# Side-chain changes in a minibinder against ubiquitin-conjugating enzyme E2 W

The starting design was a 67-residue minibinder modelled against ubiquitin-conjugating enzyme E2 W.

Target: MASMQKRLQKELLALQNDPPPGMTLNEKSVQNSITQWIVDMEGAPGTLYEGEKFQLLFKFSSRYPFDSPQVMFTGDNIPVHPHVYSNGHICLSILTEDWSPALSVQSVCLSIISMLSSCKEKMIHVDATIVNLVAEDSPTEKMSTLIIQSLNFNF

Starting binder: MRVVSVEARRLSEDEAEVRIVLEGVEPGTPVEVENDGLLGPPRFFPYEDDDEPVLEILFRARLPPPQ

Predicted complex (target, then binder):
């Protein structure tokens, strides 16, 4: 726990001093929680995302950096991309099976910029797995309208 | 793009209708809907709302029976 916080403070300073291109740490987010960061980003010039603005949400477990950061797009503009779900989840191997404690928030940010910048055709990818869909009530054949609430990691 | 709404209603013991509305979606953008209980192909209804492109996605999905 203390080593996770020490690592995050070091990475925070690195991000502030040498941010990846087009990316800016949201200082208010870090003042609220050191384990939950918002990073604002712009699409790179000459790419399909030129002029678009996105937000990344980073969450860190107490085992960071041995656990990967949990990273998703958030806010009011999710990039339309084959490896980004409509709910903001990101499909990148370095966030799961290829994570290594030698990687960093900066490494992840650069990988996400590279993922977006290499896109040749936008695609809408909807994760509509309905594992938590709750129907009102009893075993009778009632029809009900449900709102699926979970639009983040915890679906 | 942003998700404006996600609604589901039960049609029967093991089936629901799901409607997802997205804004900021350019017409003609390819769409993939991922759901292991999907019952038939999703239907897509592109339109504009207050000059913003909208995509409504409608599909049926298998649910566990109510308890």
């Amino acid at each position: 726990m203390a080593s996770m916080q020490k690592r995050l403070q070091k990475e925070l300073l690195a991000l502030q001093n040498d941010p990846p291109p087009g990316m800016t740490l949201n200082e208010k987010s870090v003042q609220n929680s050191i384990t939950q960061w918002i990073v604002d980003m712009e699409g790179a010039p000459g790419t399909l995302y030129e002029g678009e603005k996105f937000q990344l949400l980073f969450k860190f477990s107490s085992r960071y950096p041995f656990d990967s950061p949990q990273v998703m797009f958030t806010g009011d503009n999710i990039p339309v991309h084959p490896h980004v779900y409509s709910n903001g989840h990101i499909c990148l191997s370095i966030l799961t099976e290829d994570w290594s404690p030698a990687l960093s928030v900066q490494s992840v940010c650069l990988s996400i910029i590279s993922m977006l910048s290499s896109c040749k055709e936008k695609m809408i990818h909807v994760d509509a797995t309905i594992v938590n869909l709750v129907a009102e009530d009893s075993p009778t054949e009632k029809m009900s309208t449900l709102i699926i609430q979970s639009l983040n990691f915890n679906f | 793009m942003r998700v404006v709404s996600v609604e589901a209603r039960r049609l029967s013991e093991d089936e629901a209708e799901v409607r997802i509305v997205l804004e900021g979606v350019e017409p003609g953008t390819p769409v993939e809907v991922e759901n292991d209980g999907l019952l038939g192909p999703p239907r897509f209804f592109p339109y504009e709302d207050d000059d913003e492109p909208v995509l409504e996605i409608l599909f049926r999905a298998r649910l566990p029976p109510p308890q």

The binder's third strand and the loop before it paired, backbone to backbone, with the target from Ile124 to Ala128. Its first strand paired with target Ser144 and Leu146, while binder Met1 lay against target Ile78, Val80 and Ser86. All structures and effects on binding here were computed, not measured.

## Step 1: Glu32 to Gln

Changing binder Glu32 to Gln was predicted to be very harmful. Glu32 had rested against target His125 and made backbone hydrogen bonds with Ile124 and Val126. Gln could keep those bonds, so the contacts did not explain why the variant had no reliable placement.

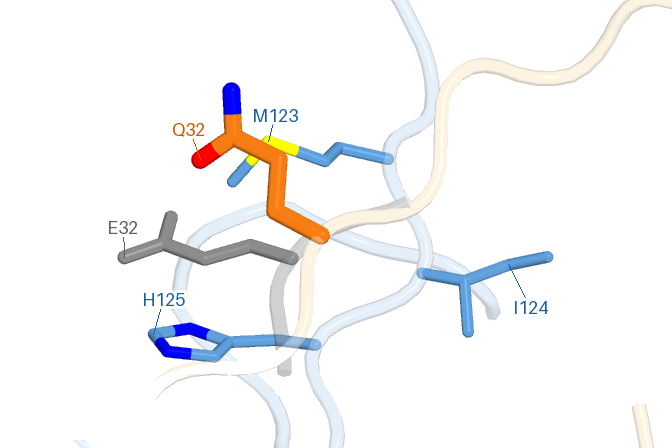
Binder Glu32 to Gln overlaid on the starting pose near target Met123, Ile124 and His125, with the old side chain gray, the new orange and target residues blue. Dashes in these pictures mark polar contacts in a single prediction; the text follows the consensus of the predictions, so the two can differ.

## Step 2: Glu34 to Asp

Shortening binder Glu34 to Asp was predicted to be neutral. Asp lost some packing against target Tyr85 but kept the hydrogen bonds to Tyr85 and His125 and the strand pairing, suggesting either acid could reach. The starting design remained the current lead.

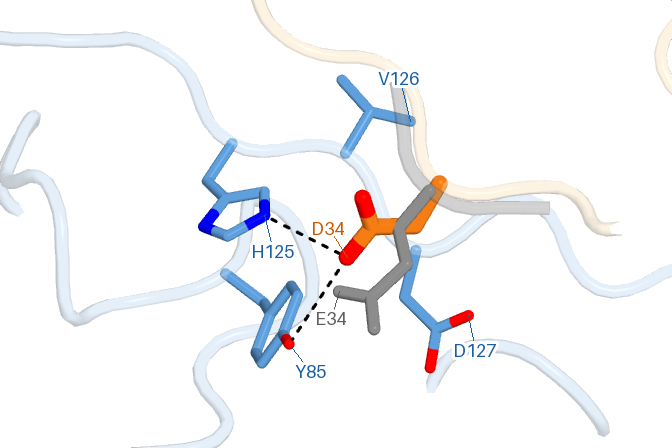
Binder Glu34 to Asp beside target Tyr85, His125, Val126 and Asp127.

## Step 3: Arg10 to Ala

With Ala replacing Arg10, the binder was predicted to bind much worse. Arg10's steady contact, in the first strand, had been a backbone hydrogen bond with target Ser144. Ala forms strands less readily, which might have contributed to the uncertain docking.

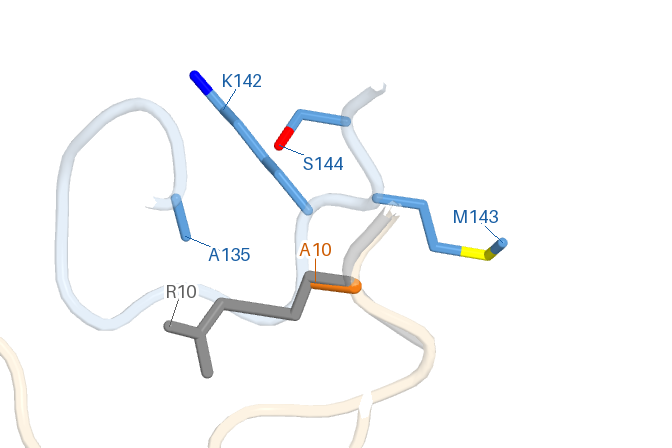
Binder Arg10 to Ala overlaid on the starting pose near target Ala135, Lys142, Met143 and Ser144.

## Step 4: Arg10 to Thr

Thr in place of Arg10 was computed to be strongly unfavorable. Thr suits strands well, yet no dependable complex emerged, so strand preference alone could not account for this position's sensitivity.

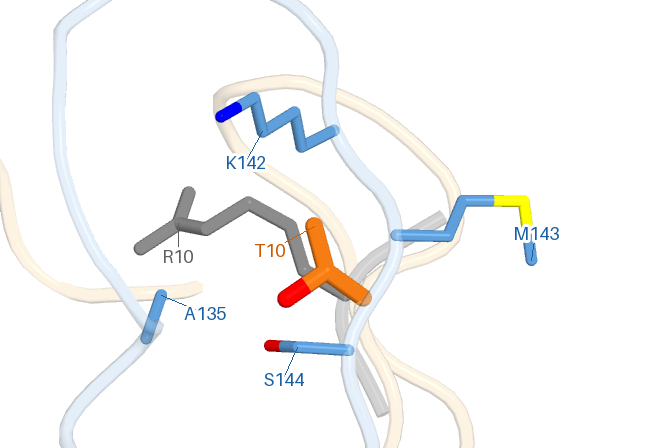
Binder Arg10 to Thr overlaid on the starting pose near target Ala135, Lys142, Met143 and Ser144.

## Step 5: Changes at 1, 10, 32 and 35

Together, Met1 to Glu, Arg10 to Tyr, Glu32 to Leu and Asn35 to Ile were predicted to be highly deleterious, leaving the binding mode unresolved. Glu brought charge to a position that had faced target Ile78 and Val80, and Ile lacked the amide group Asn35 could offer the backbone of target Ala128. No single change could be blamed.

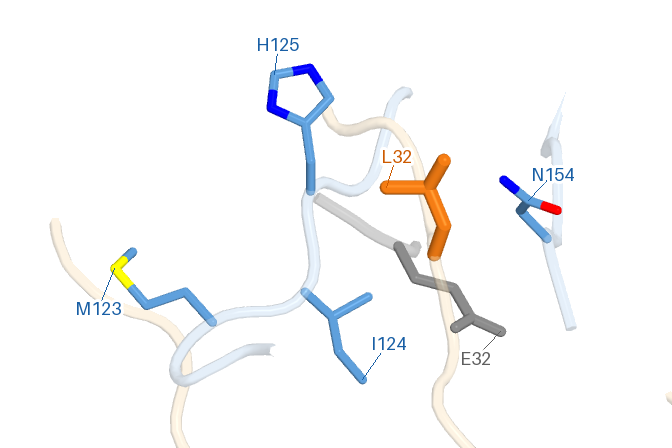
Binder Glu32 to Leu with target Met123, Ile124, His125 and Asn154.

## Step 6: Changes at 10, 13, 32 and 33

Arg10 to Lys, Glu13 to Asp, Glu32 to Asn and Val33 to Ile made the design far less likely to bind, by the model. Glu13 had no regular target partner and Val33 only grazed target Val126 and Ala128, but the other changes fell at strand-pairing positions. Despite the conservative chemistry, the variant could not be placed with certainty.

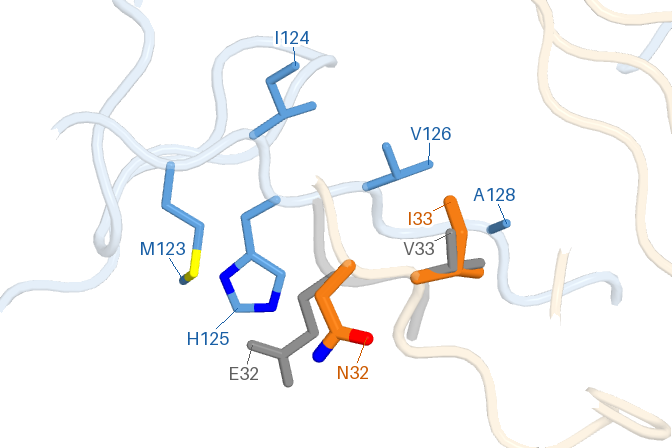
Binder Glu32 to Asn and Val33 to Ile overlaid on the starting pose near target Met123, Ile124, His125, Val126 and Ala128.

## Step 7: Phe59 to Trp

Enlarging binder Phe59 to Trp, in the fifth strand, was predicted to be harmless. The larger ring kept target Ala128 and reached Val126, while binder Ala8 met target Ile148. The extra contact brought no clear gain, and the current lead kept Phe.

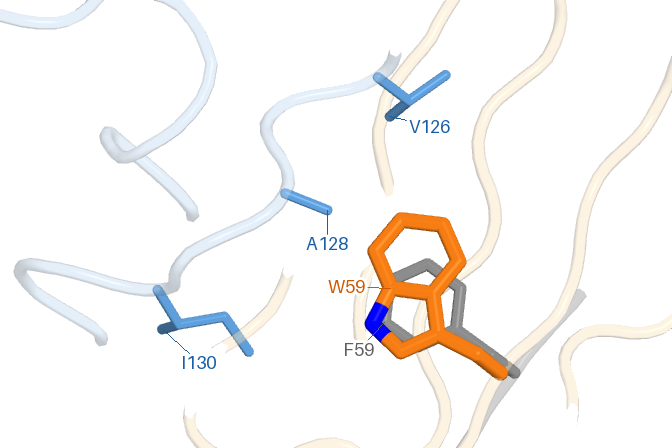
Binder Phe59 to Trp beside target Val126, Ala128 and Ile130.

## Step 8: Arg10 to Tyr

On its own, Arg10 to Tyr was predicted to be very harmful. No trustworthy pose showed whether the backbone bond with target Ser144 survived. The starting design had so far tolerated no replacement here, for reasons its contacts left unclear.

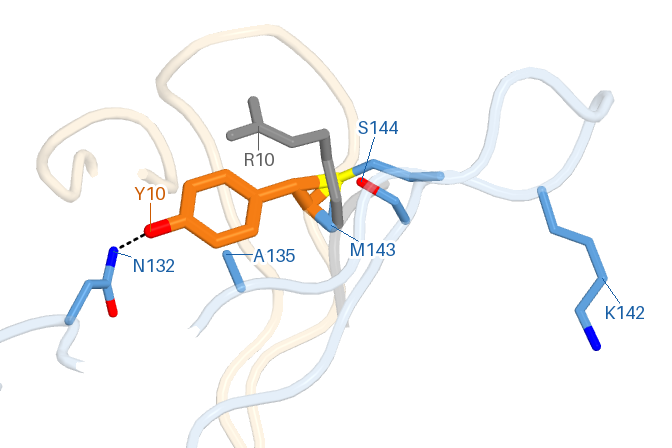
Binder Arg10 to Tyr with target Asn132, Ala135, Lys142, Met143 and Ser144.

## Step 9: Changes at 3, 31, 32 and 34

A variant combining Val3 to Ile, Val31 to Pro, Glu32 to Leu and Glu34 to Tyr was predicted to bind far worse, with no settled docking. Val3 had touched target Ser86 and Val31 target Ile124. Pro might have distorted the third strand, and Tyr removed the acid that bonded to target Tyr85 and His125, but neither effect was isolated.

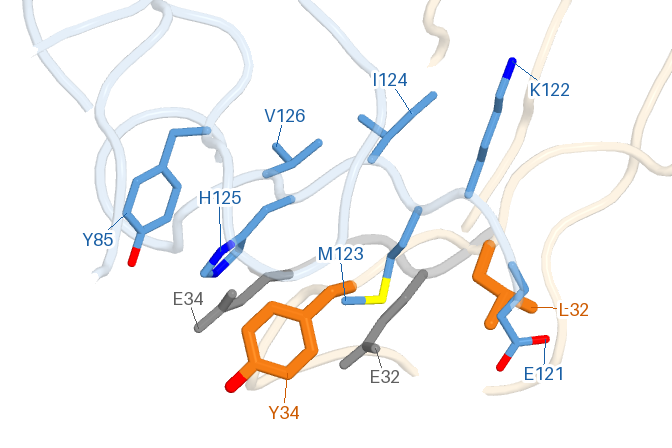
Binder Glu34 to Tyr and Glu32 to Leu with target Tyr85 and Glu121 through Val126.

## Step 10: Changes at 7, 9, 29 and 67

Glu7 to Arg, Arg9 to Gly, Thr29 to Asp and Gln67 to Met were jointly computed to be unfavorable. The binder shifted, its first strand lost light contacts around target Thr145, and Asp29 kept target Ile124 but lost Met123. Met67 newly touched target Val131 and Leu133 and paired with the Asn132 backbone, apparently without compensating.

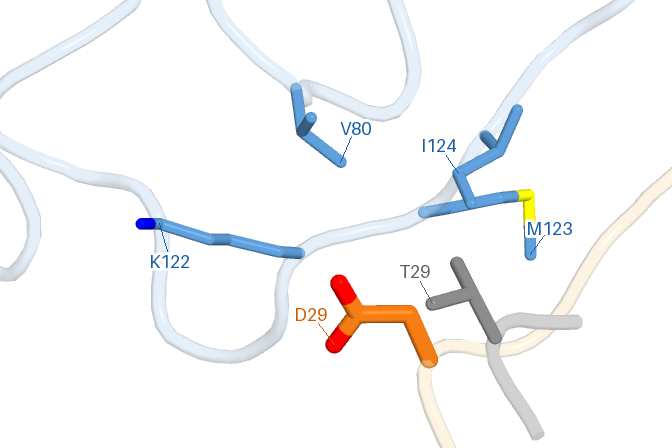
Binder Thr29 to Asp near target Val80, Lys122, Met123 and Ile124.

## Step 11: Leu22 to Thr

Swapping Leu22 for Thr was predicted to be severely deleterious, and the complex became uncertain. This second-strand residue had only brushed target Ser86 and Ile124, so the smaller, more polar Thr may instead have weakened the binder's own core.

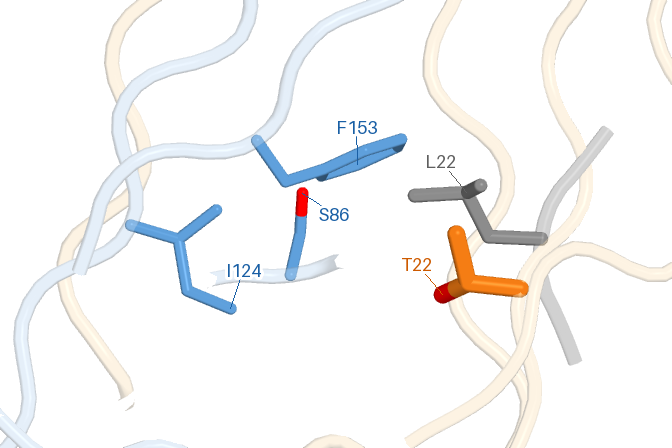
Binder Leu22 to Thr near target Ser86, Ile124 and Phe153.

## Step 12: Changes at 8, 9, 10 and 12

With Ala8 to Phe, Arg9 to Trp, Arg10 to Phe and Ser12 to Val, the design was less likely to bind, by the model. Phe8 met target Val131 and Ala135 instead of Leu133, Phe10 only skimmed Ala135, and Trp9 and Val12 found no lasting partner. Binder Val3 gained target Phe153, but the first strand's backbone bonds with Ser144 and Leu146 disappeared, plausibly the larger effect.

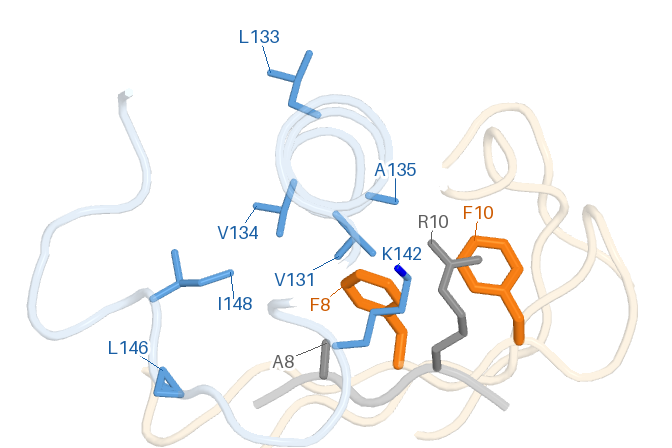
Binder Ala8 to Phe and Arg10 to Phe with target Val131, Leu133, Val134, Ala135, Lys142, Leu146 and Ile148.

## Step 13: Changes at 2, 22, 32 and 34

Arg2 to Lys, Leu22 to Ile, Glu32 to Gln and Glu34 to Asp were together predicted to be beneficial, and all entered the current lead. Lys2 formed a salt bridge with target Asp76, which Arg had scarcely reached. Ile22 stayed hydrophobic and added a faint contact with target Val126, while Gln32 and Asp34 preserved the strand pairing.

Alone, Gln32 had been predicted to be very harmful and Asp34 neutral, so context mattered. The salt bridge was a plausible contributor, though never tested separately.

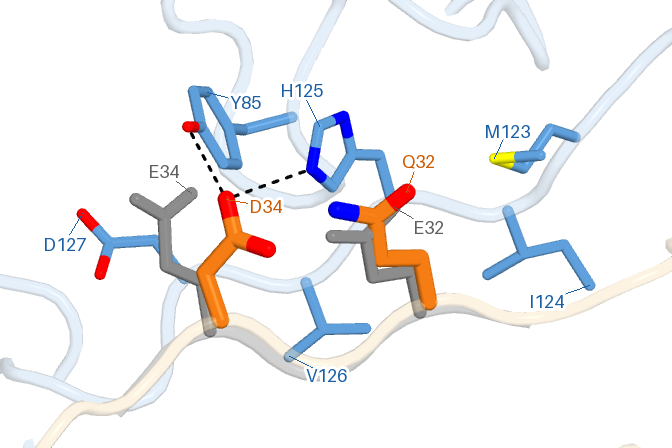
Binder Glu34 to Asp and Glu32 to Gln beside target Tyr85 and Met123 through Asp127.

## Step 14: Val18 to Gly

Trimming Val18 to Gly in the second strand was predicted to be helpful and was carried forward. In the current lead, Val18 had pressed against target Ile147, whereas Gly made only slight contact with Val131. The binder moved and its Phe59 gained target Val131, so removing the side chain perhaps allowed a better seating.

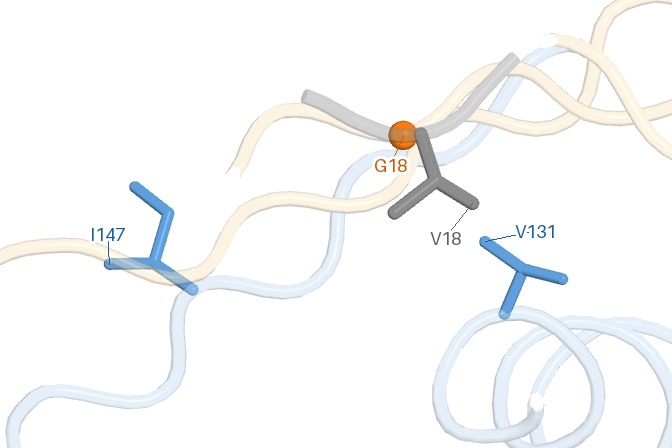
Binder Val18 to Gly near target Val131 and Ile147.

## Step 15: Changes at 1, 8, 11 and 55

The combination of Met1 to Trp, Ala8 to Ile, Leu11 to Tyr and Leu55 to Ile was computed to be strongly unfavorable, with no convincing pose. Leu11 and Leu55 had little or no target contact. Added bulk might have crowded target Ile78 and Val80 at position 1, or Val131 at position 8, but the changes could not be separated.

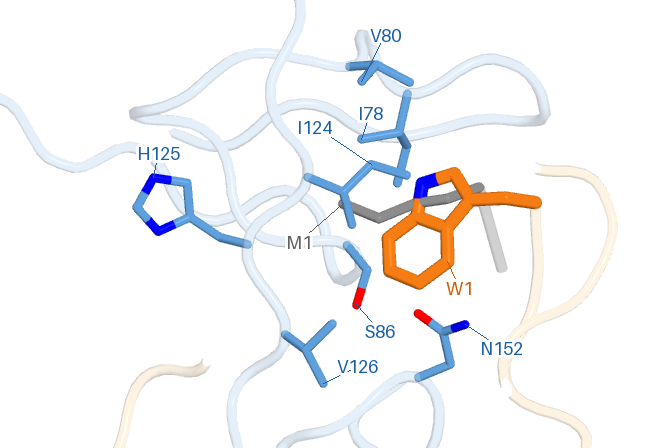
Binder Met1 to Trp with target Ile78, Val80, Ser86, Ile124, His125, Val126 and Asn152.

## Step 16: Arg10 to Tyr

Made on the current lead, Arg10 to Tyr was predicted to bind better and was kept. Arg10 had by now been lying against target Val134. Tyr instead hydrogen-bonded to Asn132 and the Ser144 backbone and nestled against Ser144 and Leu146.

The binder shifted again: its Ala8 gained target Leu146, Ile20 gained Ile148, and Phe59 traded Val131 for Ile130. Given step 8, the intervening changes had probably opened a seating that suited this ring.

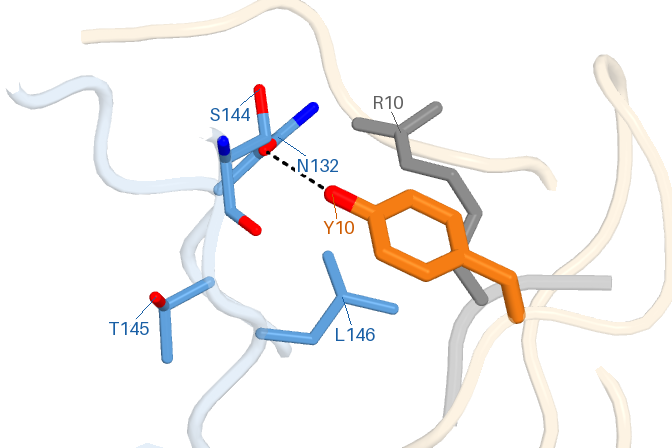
Binder Arg10 to Tyr near target Asn132, Ser144, Thr145 and Leu146, with the previous binder overlaid on the new pose.

## The resulting design and what the target favors

The best design came from step 16 and carried Lys2, Tyr10, Gly18, Ile22, Gln32 and Asp34. It was predicted to bind far better than the start, with a confidently modelled interface.

Final binder: MKVVSVEARYLSEDEAEGRIVIEGVEPGTPVQVDNDGLLGPPRFFPYEDDDEPVLEILFRARLPPPQ

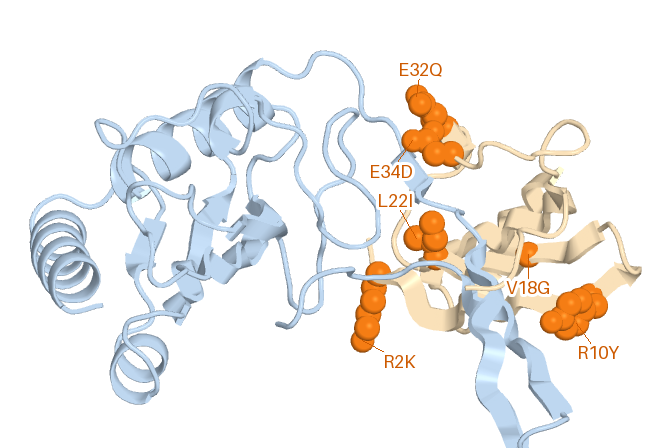
The whole final complex, with the target pale blue, the binder pale orange and side chains differing from the start as orange spheres.

The predictions favored backbone pairing of binder positions 30, 32 and 34 with target Ile124, Val126 and Ala128. Position 34 suited either acid for bonding to target Tyr85 and His125, supported by Gln32 at His125 and Asn35 at Ala128. Nearby, binder Met1 covered target Ile78 and Val80, Lys2 paired with Asp76, and Val25 and Val31 met Ile124.

Across the interface, binder Val6, Ala8, Ile20 and Phe59 supplied hydrophobic cover for target Ile130 and Leu146 through Ile148, and the binder's tail paired with Asn132 and Val134. Gly at 18 and Tyr at 10 were favored, though Tyr only after the other changes, and Gln32 likewise depended on context.

The predictions argued against polar Thr at 22 and against replacing Arg10 in the starting background. More tentatively, since these came only in groups, they discouraged bulk at 8, Glu or Trp at 1, and Pro at 31.